The target is an ArnR1-like winged helix-turn-helix domain-containing protein.

Target sequence, possibly a single domain (its residues carry no prefix below): MLTELDKAVLFTIYKRANKSKKAHFSIEFICKGFPTNQHGFIKRSVEKLRKIGLLYIKPHPSGRSYGLTDEGWELARKLEEKCKTKL

Starting antibody Fv (heavy chain H: and light chain L:, each numbered sequentially): VH: EVQLVESGAEVKKPGSSVKVSCMASGGTFSDYRYSWVRQAPGQGLEWMGGIVPILGTANYAQKFQGRVTITADASTSTVYMELSSLRSEDTAVYYCARSLDGDGRGGNQHGMAVWGQGTTVTVSS VL: QSALTQPASLSGSPGQSITISCSGSSSDVGKLDYVSWYQQHPGKAPKLIIYDVSKRPSGVSDRLSGSKSGTTASLTISGLQAEDEADYYCSSKAKSFIIVFGGGTKLTVL

Predicted complex (target, then binder):
């Protein structure tokens, strides 16, 4: 099962994308709004979400960016319906 | 180095159920997609459904919805497929398959890189 | 009828190139998202030879290449060899978490 941190990270990306399927964000932007002492866990969570196919990497000369896959959008929307108060 | 080992051949009567197991070894378990694919004699490959164990929810091809159940047990690194209300046309080899390791770009969950040896299920009266 | 259409059979001579097509017939599979190709020799499990349209897994010959254009994906085998005689299947994502296979192509090397 996804941890609560995994869900929070997925929801953060989902919310910041604001229905734009082309939106993508750096790891620094994804970490924004989380306590600094959690950023290591967030980076591991982002990699987990990418590995299981909920996020994709968009290559840039300046580094990695992350966007939601179709599967990521569908799961985030379903989790939002069920668990609106978790964030 | 990753291996998928399936349970042995089964002979079943029409109307019964079969449960095939697929044990993964040589890597992590919960964060890959596991698929079940069957092949009737002389026929092509047919995707039945799949599961990503860490997500906890299986997804099924429409043809099998209501008859197939796919589950995972992380403690034994095993995926199961149960097919109910068996008919003669369910006679087939049943393969389990695991997705690729990611290459950092996403989407690799759809390629089935590691395959079990196949389980023959024969449905006869 | 499969949502992905492949020719039932193709043949070629040693040393030639051959291309196997895989066409999507609906709006879901016509996008050809995450196309994979599998080779299957008689009595054996399928083997992944192409993923993500054009990428080769480690250990797969560079004689095999994949591409897509419009609603059609293609597998090209150059320098055809006897060992290439097999059944070939394409697959694509149909929708989130759902995969579909093509009907398969029997390749004969004459």
């Amino acid at each position: 099962m996804l941890t609560e941190l995994d869900k929070a990270v997925l929801f953060t990306i989902y919310k910041r994308a604001n229905k734009s399927k082309k939106a993508h964000f750096s790891i620094e932007f994804i970490c924004k709004g989380f306590p600094t002492n959690q950023h290591g866990f967030i980076k591991r969570s982002v990699e987990k979400l990418r590995k299981i196919g909920l996020l994709y990497i968009k290559p840039h000369p300046s580094g990695r960016s992350y966007g939601l896959t179709d599967e990521g959008w569908e799961l985030a929307r379903k989790l939002e319906e069920k668990c609106k108060t978790k964030l | 180095e990753v291996q998928l080992v399936e349970s042995g051949a089964e002979v079943k009567k029409p109307g019964s159920s079969v449960k095939v197991s697929c044990m993964a070894s040589g890597g992590t378990f919960s964060d890959y997609r596991y698929s079940w694919v069957r092949q009737a004699p002389g026929q092509g490959l047919e995707w039945m459904g799949g599961i990503v164990p860490i997500l906890g929810t299986a997804n099924y091809a429409q043809k099998f919805q209501g008859r197939v159940t796919i589950t995972a047990d992380a403690s034994t690194s095993t995926v199961y497929m149960e097919l109910s209300s068996l008919r003669s046309e369910d006679t087939a080899v049943y393969y389990c398959a695991r997705s690729l390791d990611g290459d950092g770009r996403g989407g690799n969950q759809h390629g089935m890189a590691v395959w079990g040896q196949g389980t023959t299920v024969t449905v006869s009266s | 009828q499969s949502a992905l259409t492949q020719p039932a059979s193709l043949s070629g001579s040693p040393g030639q190139s051959i291309t196997i097509s895989c066409s999507g017939s609906s709006s879901d599979v016509g996008k050809l998202d995450y196309v994979s190709w599998y080779q299957q020799h008689p009595g054996k499990a399928p083997k992944l030879i192409i993923y993500d349209v054009s990428k080769r897994p480690s250990g797969v010959s560079d004689r095999l290449s994949g591409s897509k254009s419009g609603t059609t994906a293609s597998l090209t085998i150059s320098g055809l060899q006897a060992e290439d005689e097999a059944d070939y299947y394409c697959s694509s994502k149909a929708k989130s978490f759902i995969i579909v296979f093509g009907g398969g192509t029997k390749l004969t090397v004459l």

All structures and binding outcomes here come from prediction, not from experiment.

## Variant 1: H:Y32→R

H:Y32, in CDR-H1, lies against the target's K51 and hydrogen bonds to it. Its replacement by arginine is predicted to be tolerated, and the parent is kept. The arginine finds no stable partner, H:D31 stops packing against K51, and H:I54 loses contacts with M1 and K48. Since the ranking holds anyway, the tyrosine's grip on K51 seems dispensable.

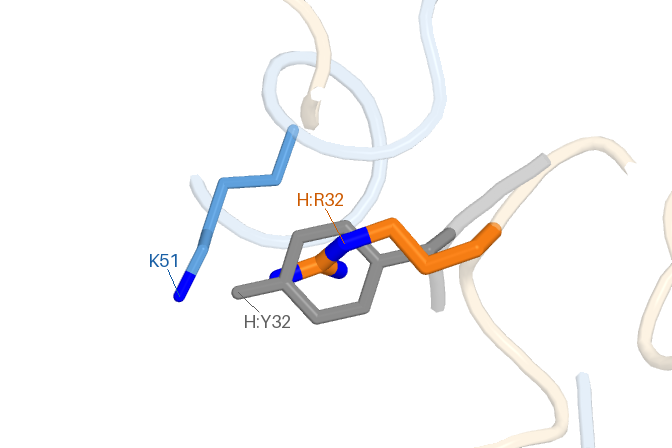
H:Y32→R beside the target's K51, with the old side chain gray, the new one orange and target residues blue. These views use one predicted model apiece and draw its polar contacts as dashes; a bond that most other predictions lack is treated as absent in the text.

## Variant 2: H:R33→W

The next residue along CDR-H1, H:R33, has no lasting contact with the target. Tryptophan here is predicted to improve binding, and the replacement is carried forward. H:W33 hydrogen bonds to the backbone of I52 and rests against E71. Its broad ring and NH donor probably let it bridge these two helical residues, putting an idle position to work.

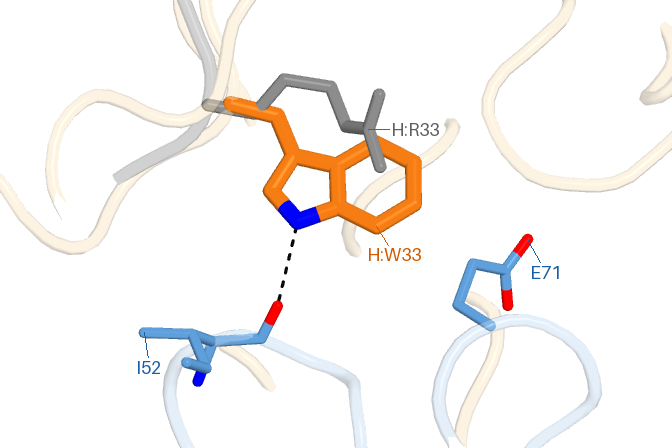
H:R33→W with the target's I52 and E71.

## Variant 3: H:W33→Y

Tyrosine takes the place of the tryptophan that links I52 and E71. The variant ranks worse, so H:W33 stays. H:Y33 holds on to neither residue, and H:Q109 no longer packs against G53. An aromatic ring alone appears insufficient, perhaps because tyrosine is narrower and presents its hydrogen bond donor in a different place.

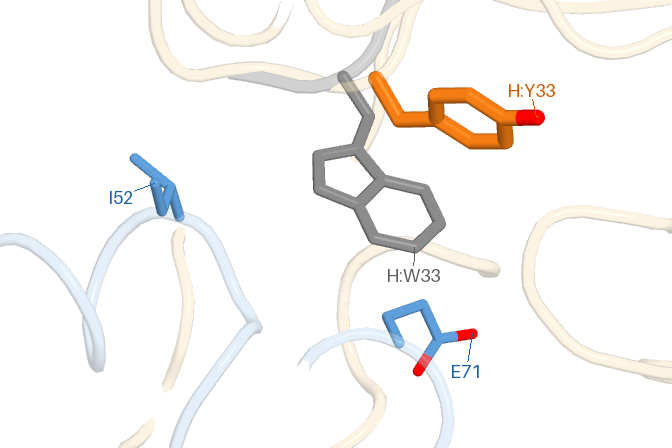
H:W33→Y with the target's I52 and E71.

## Variant 4: L:F97→N

In CDR-L3, L:F97 packs against E71 and also hydrogen bonds to it through its own backbone. Asparagine is predicted to be severely damaging and is dropped. The complex cannot be modelled with confidence, so there are no new contacts to read. Asparagine could in principle make the same backbone bond, which suggests that the missing phenyl ring is what matters.

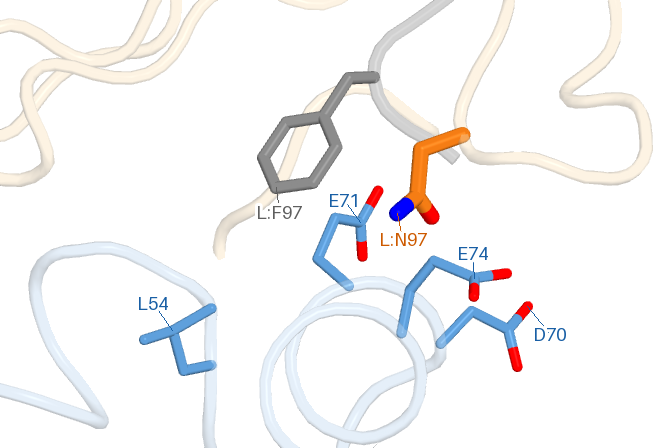
L:F97→N with the target's L54, D70, E71 and E74.

## Variant 5: L:S96→P

L:S96, also in CDR-L3, touches E71 and E74 and forms a hydrogen bond with E74. Proline brings a predicted gain, and this variant becomes the parent. The hydrogen bond is gone, but the ring lies against D70, E71 and E74, and L:K93 now packs against D70. A stiffer loop that fits this helix more closely may be worth more than the serine's polar contact.

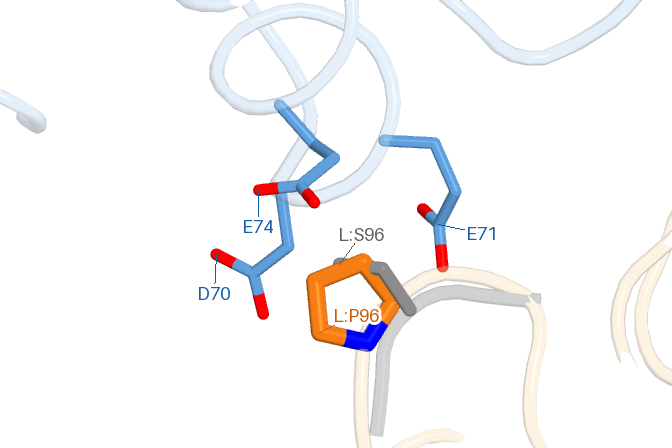
L:S96→P with the target's D70, E71 and E74.

## Variant 6: H:G102→L

H:G102, in CDR-H3, only grazes R50 and K51. Leucine is predicted to impair binding, and glycine is retained. H:L102 makes a backbone hydrogen bond to R50, while H:Y32 gains packing with K51 and H:I54 a backbone bond with M1. However, H:W33 lets go of I52 and E71, and H:G104 loses its backbone bond with I57. The added bulk probably shifts the loop at the expense of more useful contacts.

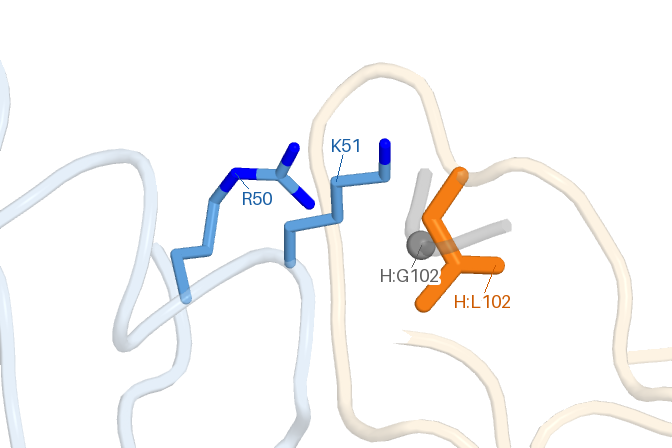
H:G102→L with the target's R50 and K51.

## Variant 7: L:K93→S

L:K93 extends from CDR-L3 to form salt bridges with D70 and E71, and it packs against D70. With serine the predicted loss is large, and the parent stands. No reliable binding pose emerges. Serine has neither the charge nor the reach of lysine, so the likely cause is that the acidic pair is left without its partner.

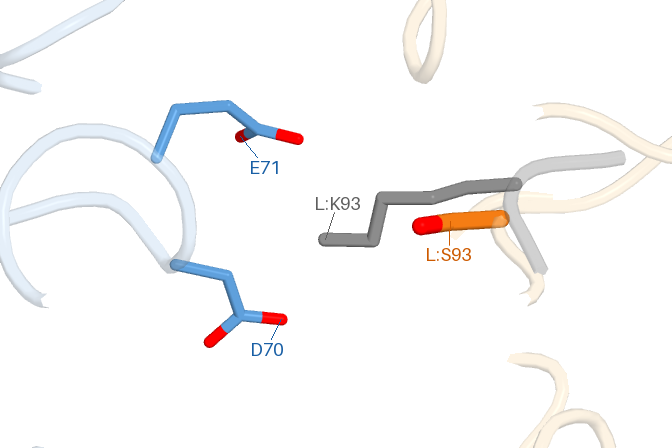
L:K93→S with the target's D70 and E71.

## Variant 8: L:K93→N

The same lysine, with its salt bridges to D70 and E71, is replaced by asparagine. This variant ranks far worse and is set aside. L:N93 merely brushes E71. H:I54 gains a backbone bond with M1, but H:G104 loses its bond with I57 and H:Q109 its packing with I52. A short neutral amide apparently cannot stand in for a long cation here.

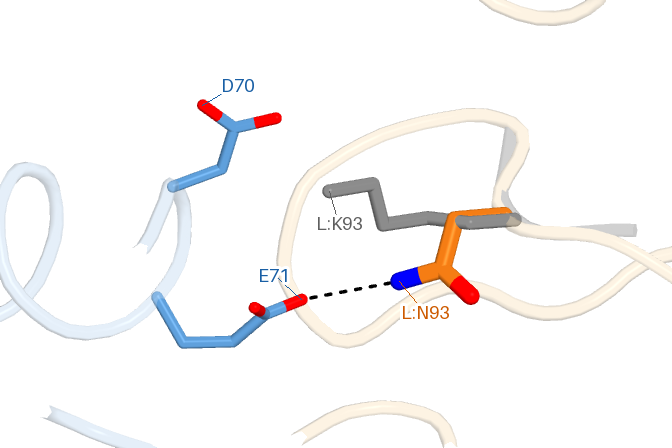
L:K93→N with the target's D70 and E71.

## Variant 9: H:R105→S

H:R105 sits in CDR-H3, in marginal contact with Y56, I57 and P59. Shortening it to serine is predicted to be advantageous, and the replacement joins the parent. H:S105 only skims Y56, and H:Q109 stops packing against I52, so the contacts do not explain the gain. The loop may simply settle more easily without a long, charged side chain that has no partner.

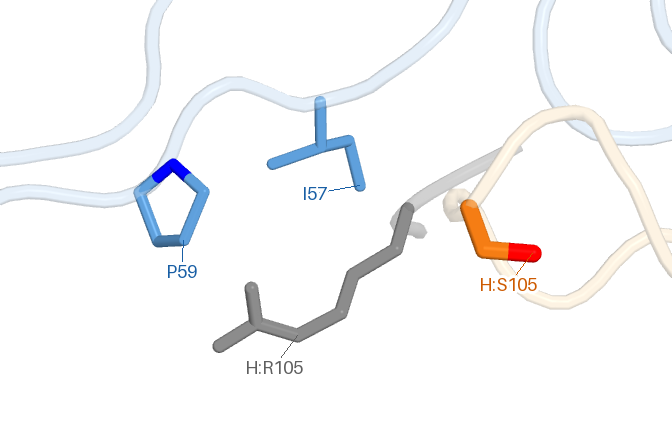
H:R105→S with the target's I57 and P59.

## Variant 10: H:L55→Y

H:L55, in CDR-H2, nestles among the target leucines L2, L54 and L75. Tyrosine is predicted to impair binding sharply and is not kept. H:Y55 still touches those leucines and adds both packing with I52 and a hydrogen bond to its backbone, while L:F97 gains contact with E74. Yet H:W33 loses its own bond to the I52 backbone, and H:G102 loses a backbone bond to R50 present in this parent. The tyrosine may crowd this nonpolar patch and compete with the tryptophan.

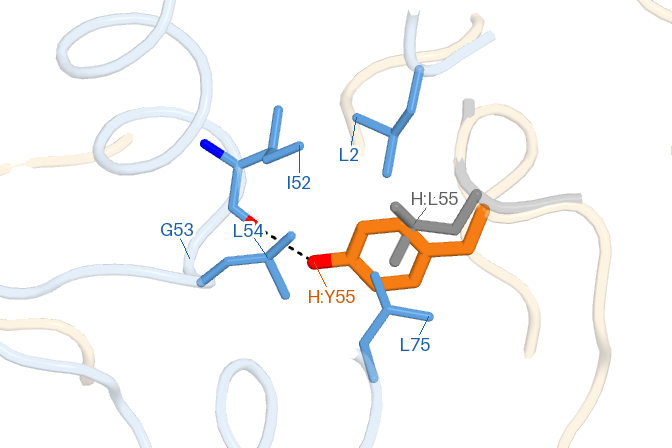
H:L55→Y with the target's L2, I52, G53, L54 and L75.

## Variant 11: L:F97→L

Leucine replaces the phenylalanine that packs against E71 and hydrogen bonds to it through the backbone. The result is a large predicted loss, so L:F97 remains. As with asparagine, the prediction yields no dependable complex. Hydrophobicity alone seems not to be enough, and the size or flat face of the ring may be what seats CDR-L3 against E71.

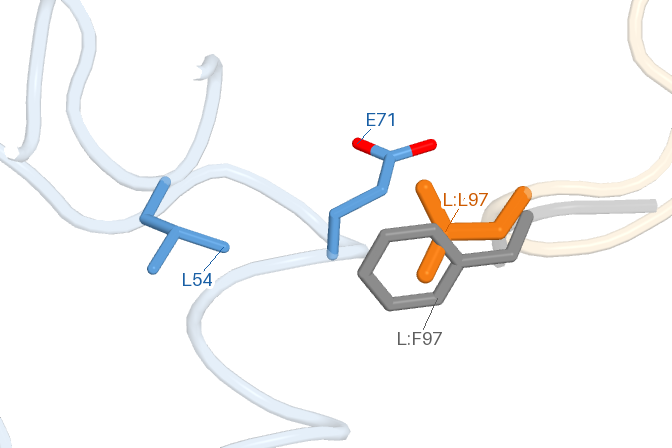
L:F97→L with the target's L54 and E71.

## Variant 12: H:G106→A

H:G106, in CDR-H3, is only faintly in touch with Y56 and T69. Alanine leaves the ranking essentially level, and the parent is unchanged. The new methyl group packs against Y56, H:I54 gains a backbone bond with M1, and H:G102 loses its bond to R50. There seems to be room for a small side chain here, though with no net benefit.

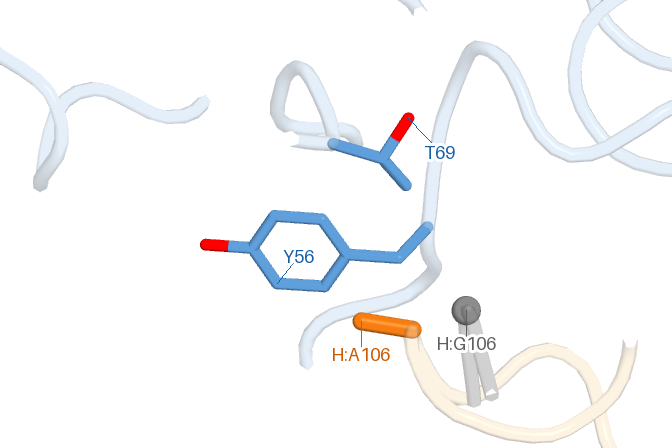
H:G106→A with the target's Y56 and T69.

## Variant 13: L:K93→R

Arginine is tried in place of the lysine that pairs with D70 and E71. The replacement is predicted to be tolerated but offers no advantage, so lysine stays. L:R93 forms the same salt bridges and packs against D70. Set beside serine and asparagine, this suggests that the position needs a positive charge on a long side chain, in either form.

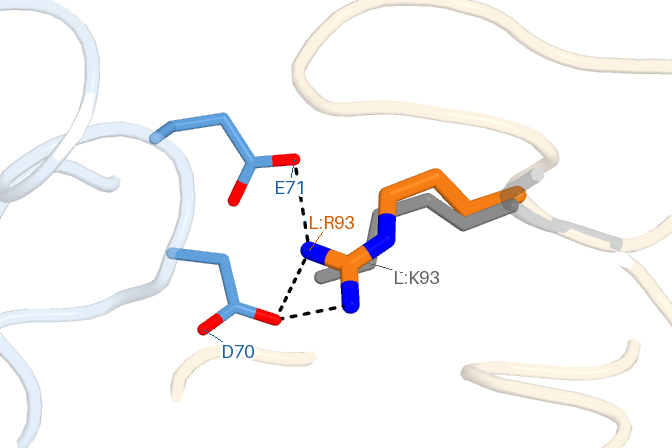
L:K93→R with the target's D70 and E71.

## Variant 14: H:N59→R

H:N59, in CDR-H2, makes only glancing contact with K78. With arginine, predicted binding is about the same, and the replacement is not adopted. H:R59 forms a salt bridge with E74 but also brings its charge close to that of K78. The attraction and the repulsion plausibly cancel.

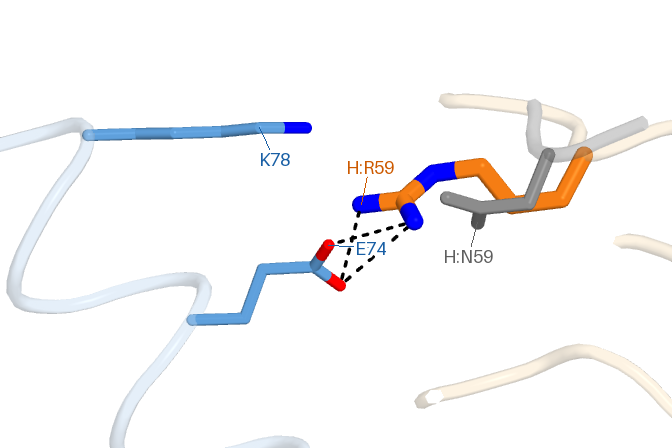
H:N59→R with the target's E74 and K78.

## Variant 15: H:G104→W

H:G104 joins CDR-H3 to a target strand through a backbone-to-backbone hydrogen bond with I57. Tryptophan is predicted to be highly damaging, and the parent keeps its glycine. The bond is lost and H:W104 hardly reaches G53, although L:F97 picks up contact with E74. Glycine probably allows a close approach or a backbone shape that so large a residue prevents.

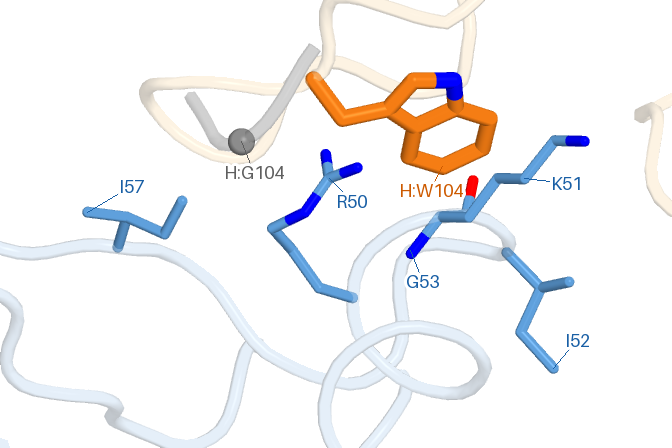
H:G104→W with the target's R50, K51, I52, G53 and I57.

## Variant 16: L:K93→D

Aspartate reverses the charge of the lysine that bridges D70 and E71. The variant ranks far worse than the parent and is discarded. Its position on the target cannot be predicted with confidence. An acid facing this acidic pair would be expected to repel it, in keeping with the need for a cation suggested by the other replacements here.

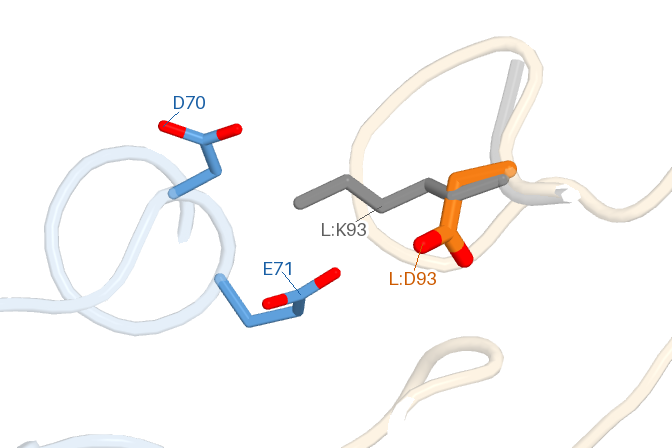
L:K93→D, laid onto the parent's pose, with the target's D70 and E71.

## Variant 17: H:I54→Y

H:I54, in CDR-H2, packs against M1, L2 and I52, and its backbone hydrogen bonds to that of L2. Tyrosine is predicted to improve binding and is carried forward. H:Y54 preserves these contacts, extends its packing to D6 and K48, and hydrogen bonds to D6 and the backbone of M1. H:D31 gains a salt bridge with K48 and H:V52 packs against I52, while H:G102 loses its bond to R50. This partly nonpolar, partly charged site probably suits a ring with a polar tip.

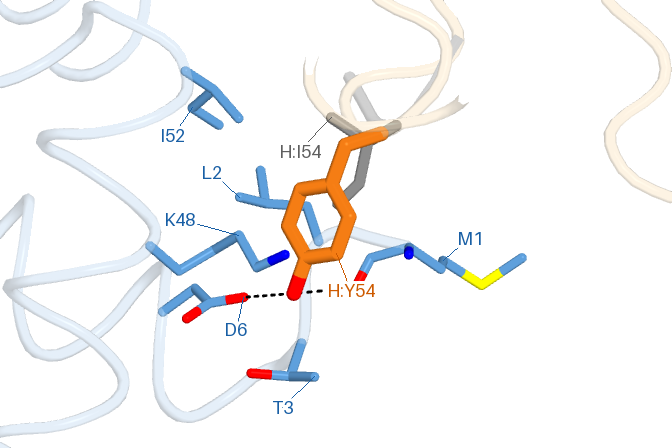
H:I54→Y with the target's M1, L2, T3, D6, K48 and I52.

## The resulting design

The best design overall is variant 17, which carries H:R33→W/H:I54→Y/H:R105→S/L:S96→P. It ranks far better than the starting Fv, and its interface is predicted with confidence.

Final sequence: VH: EVQLVESGAEVKKPGSSVKVSCMASGGTFSDYWYSWVRQAPGQGLEWMGGIVPYLGTANYAQKFQGRVTITADASTSTVYMELSSLRSEDTAVYYCARSLDGDGSGGNQHGMAVWGQGTTVTVSS VL: QSALTQPASLSGSPGQSITISCSGSSSDVGKLDYVSWYQQHPGKAPKLIIYDVSKRPSGVSDRLSGSKSGTTASLTISGLQAEDEADYYCSSKAKPFIIVFGGGTKLTVL

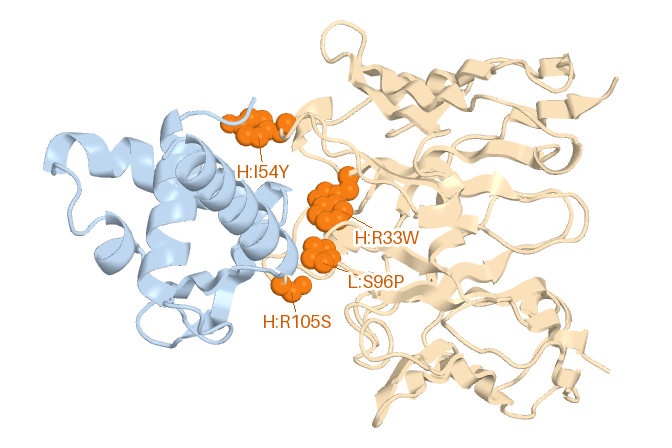
The whole final complex, with the target pale blue, the binder pale orange and the side chains that differ from the start shown as orange spheres.

## What the predictions favor

On the acidic helix bearing D70, E71 and E74, the predictions favor a long cation at L:93, either lysine or arginine, with phenylalanine at L:97 and proline at L:96. Short neutral or acidic residues at L:93, and asparagine or leucine at L:97, all bring large predicted losses.

Around I52 and the target's N-terminus, the preferences are specific to each position. Tryptophan at H:33 links I52 to E71, where arginine and tyrosine do not. Tyrosine at H:54 combines packing with hydrogen bonds to M1 and D6, whereas the nonpolar patch beside H:55 takes leucine much better than tyrosine.

In CDR-H3, small residues are favored: glycine at H:102, glycine at H:104 for the backbone bond with I57, and serine over arginine at H:105. Bulk is best avoided at these positions, while H:106 accepts alanine.

H:D31, H:V52, H:Q109 and H:H110 also contact the target, and L:D33 sits near the like charge of D70, but none is varied, so their preferences remain open. Finally, extra contacts alone do not secure a predicted gain. The predictions disfavor those that cost H:W33 its hold on I52, and they give no reward for a salt bridge from H:59 that also runs close to K78.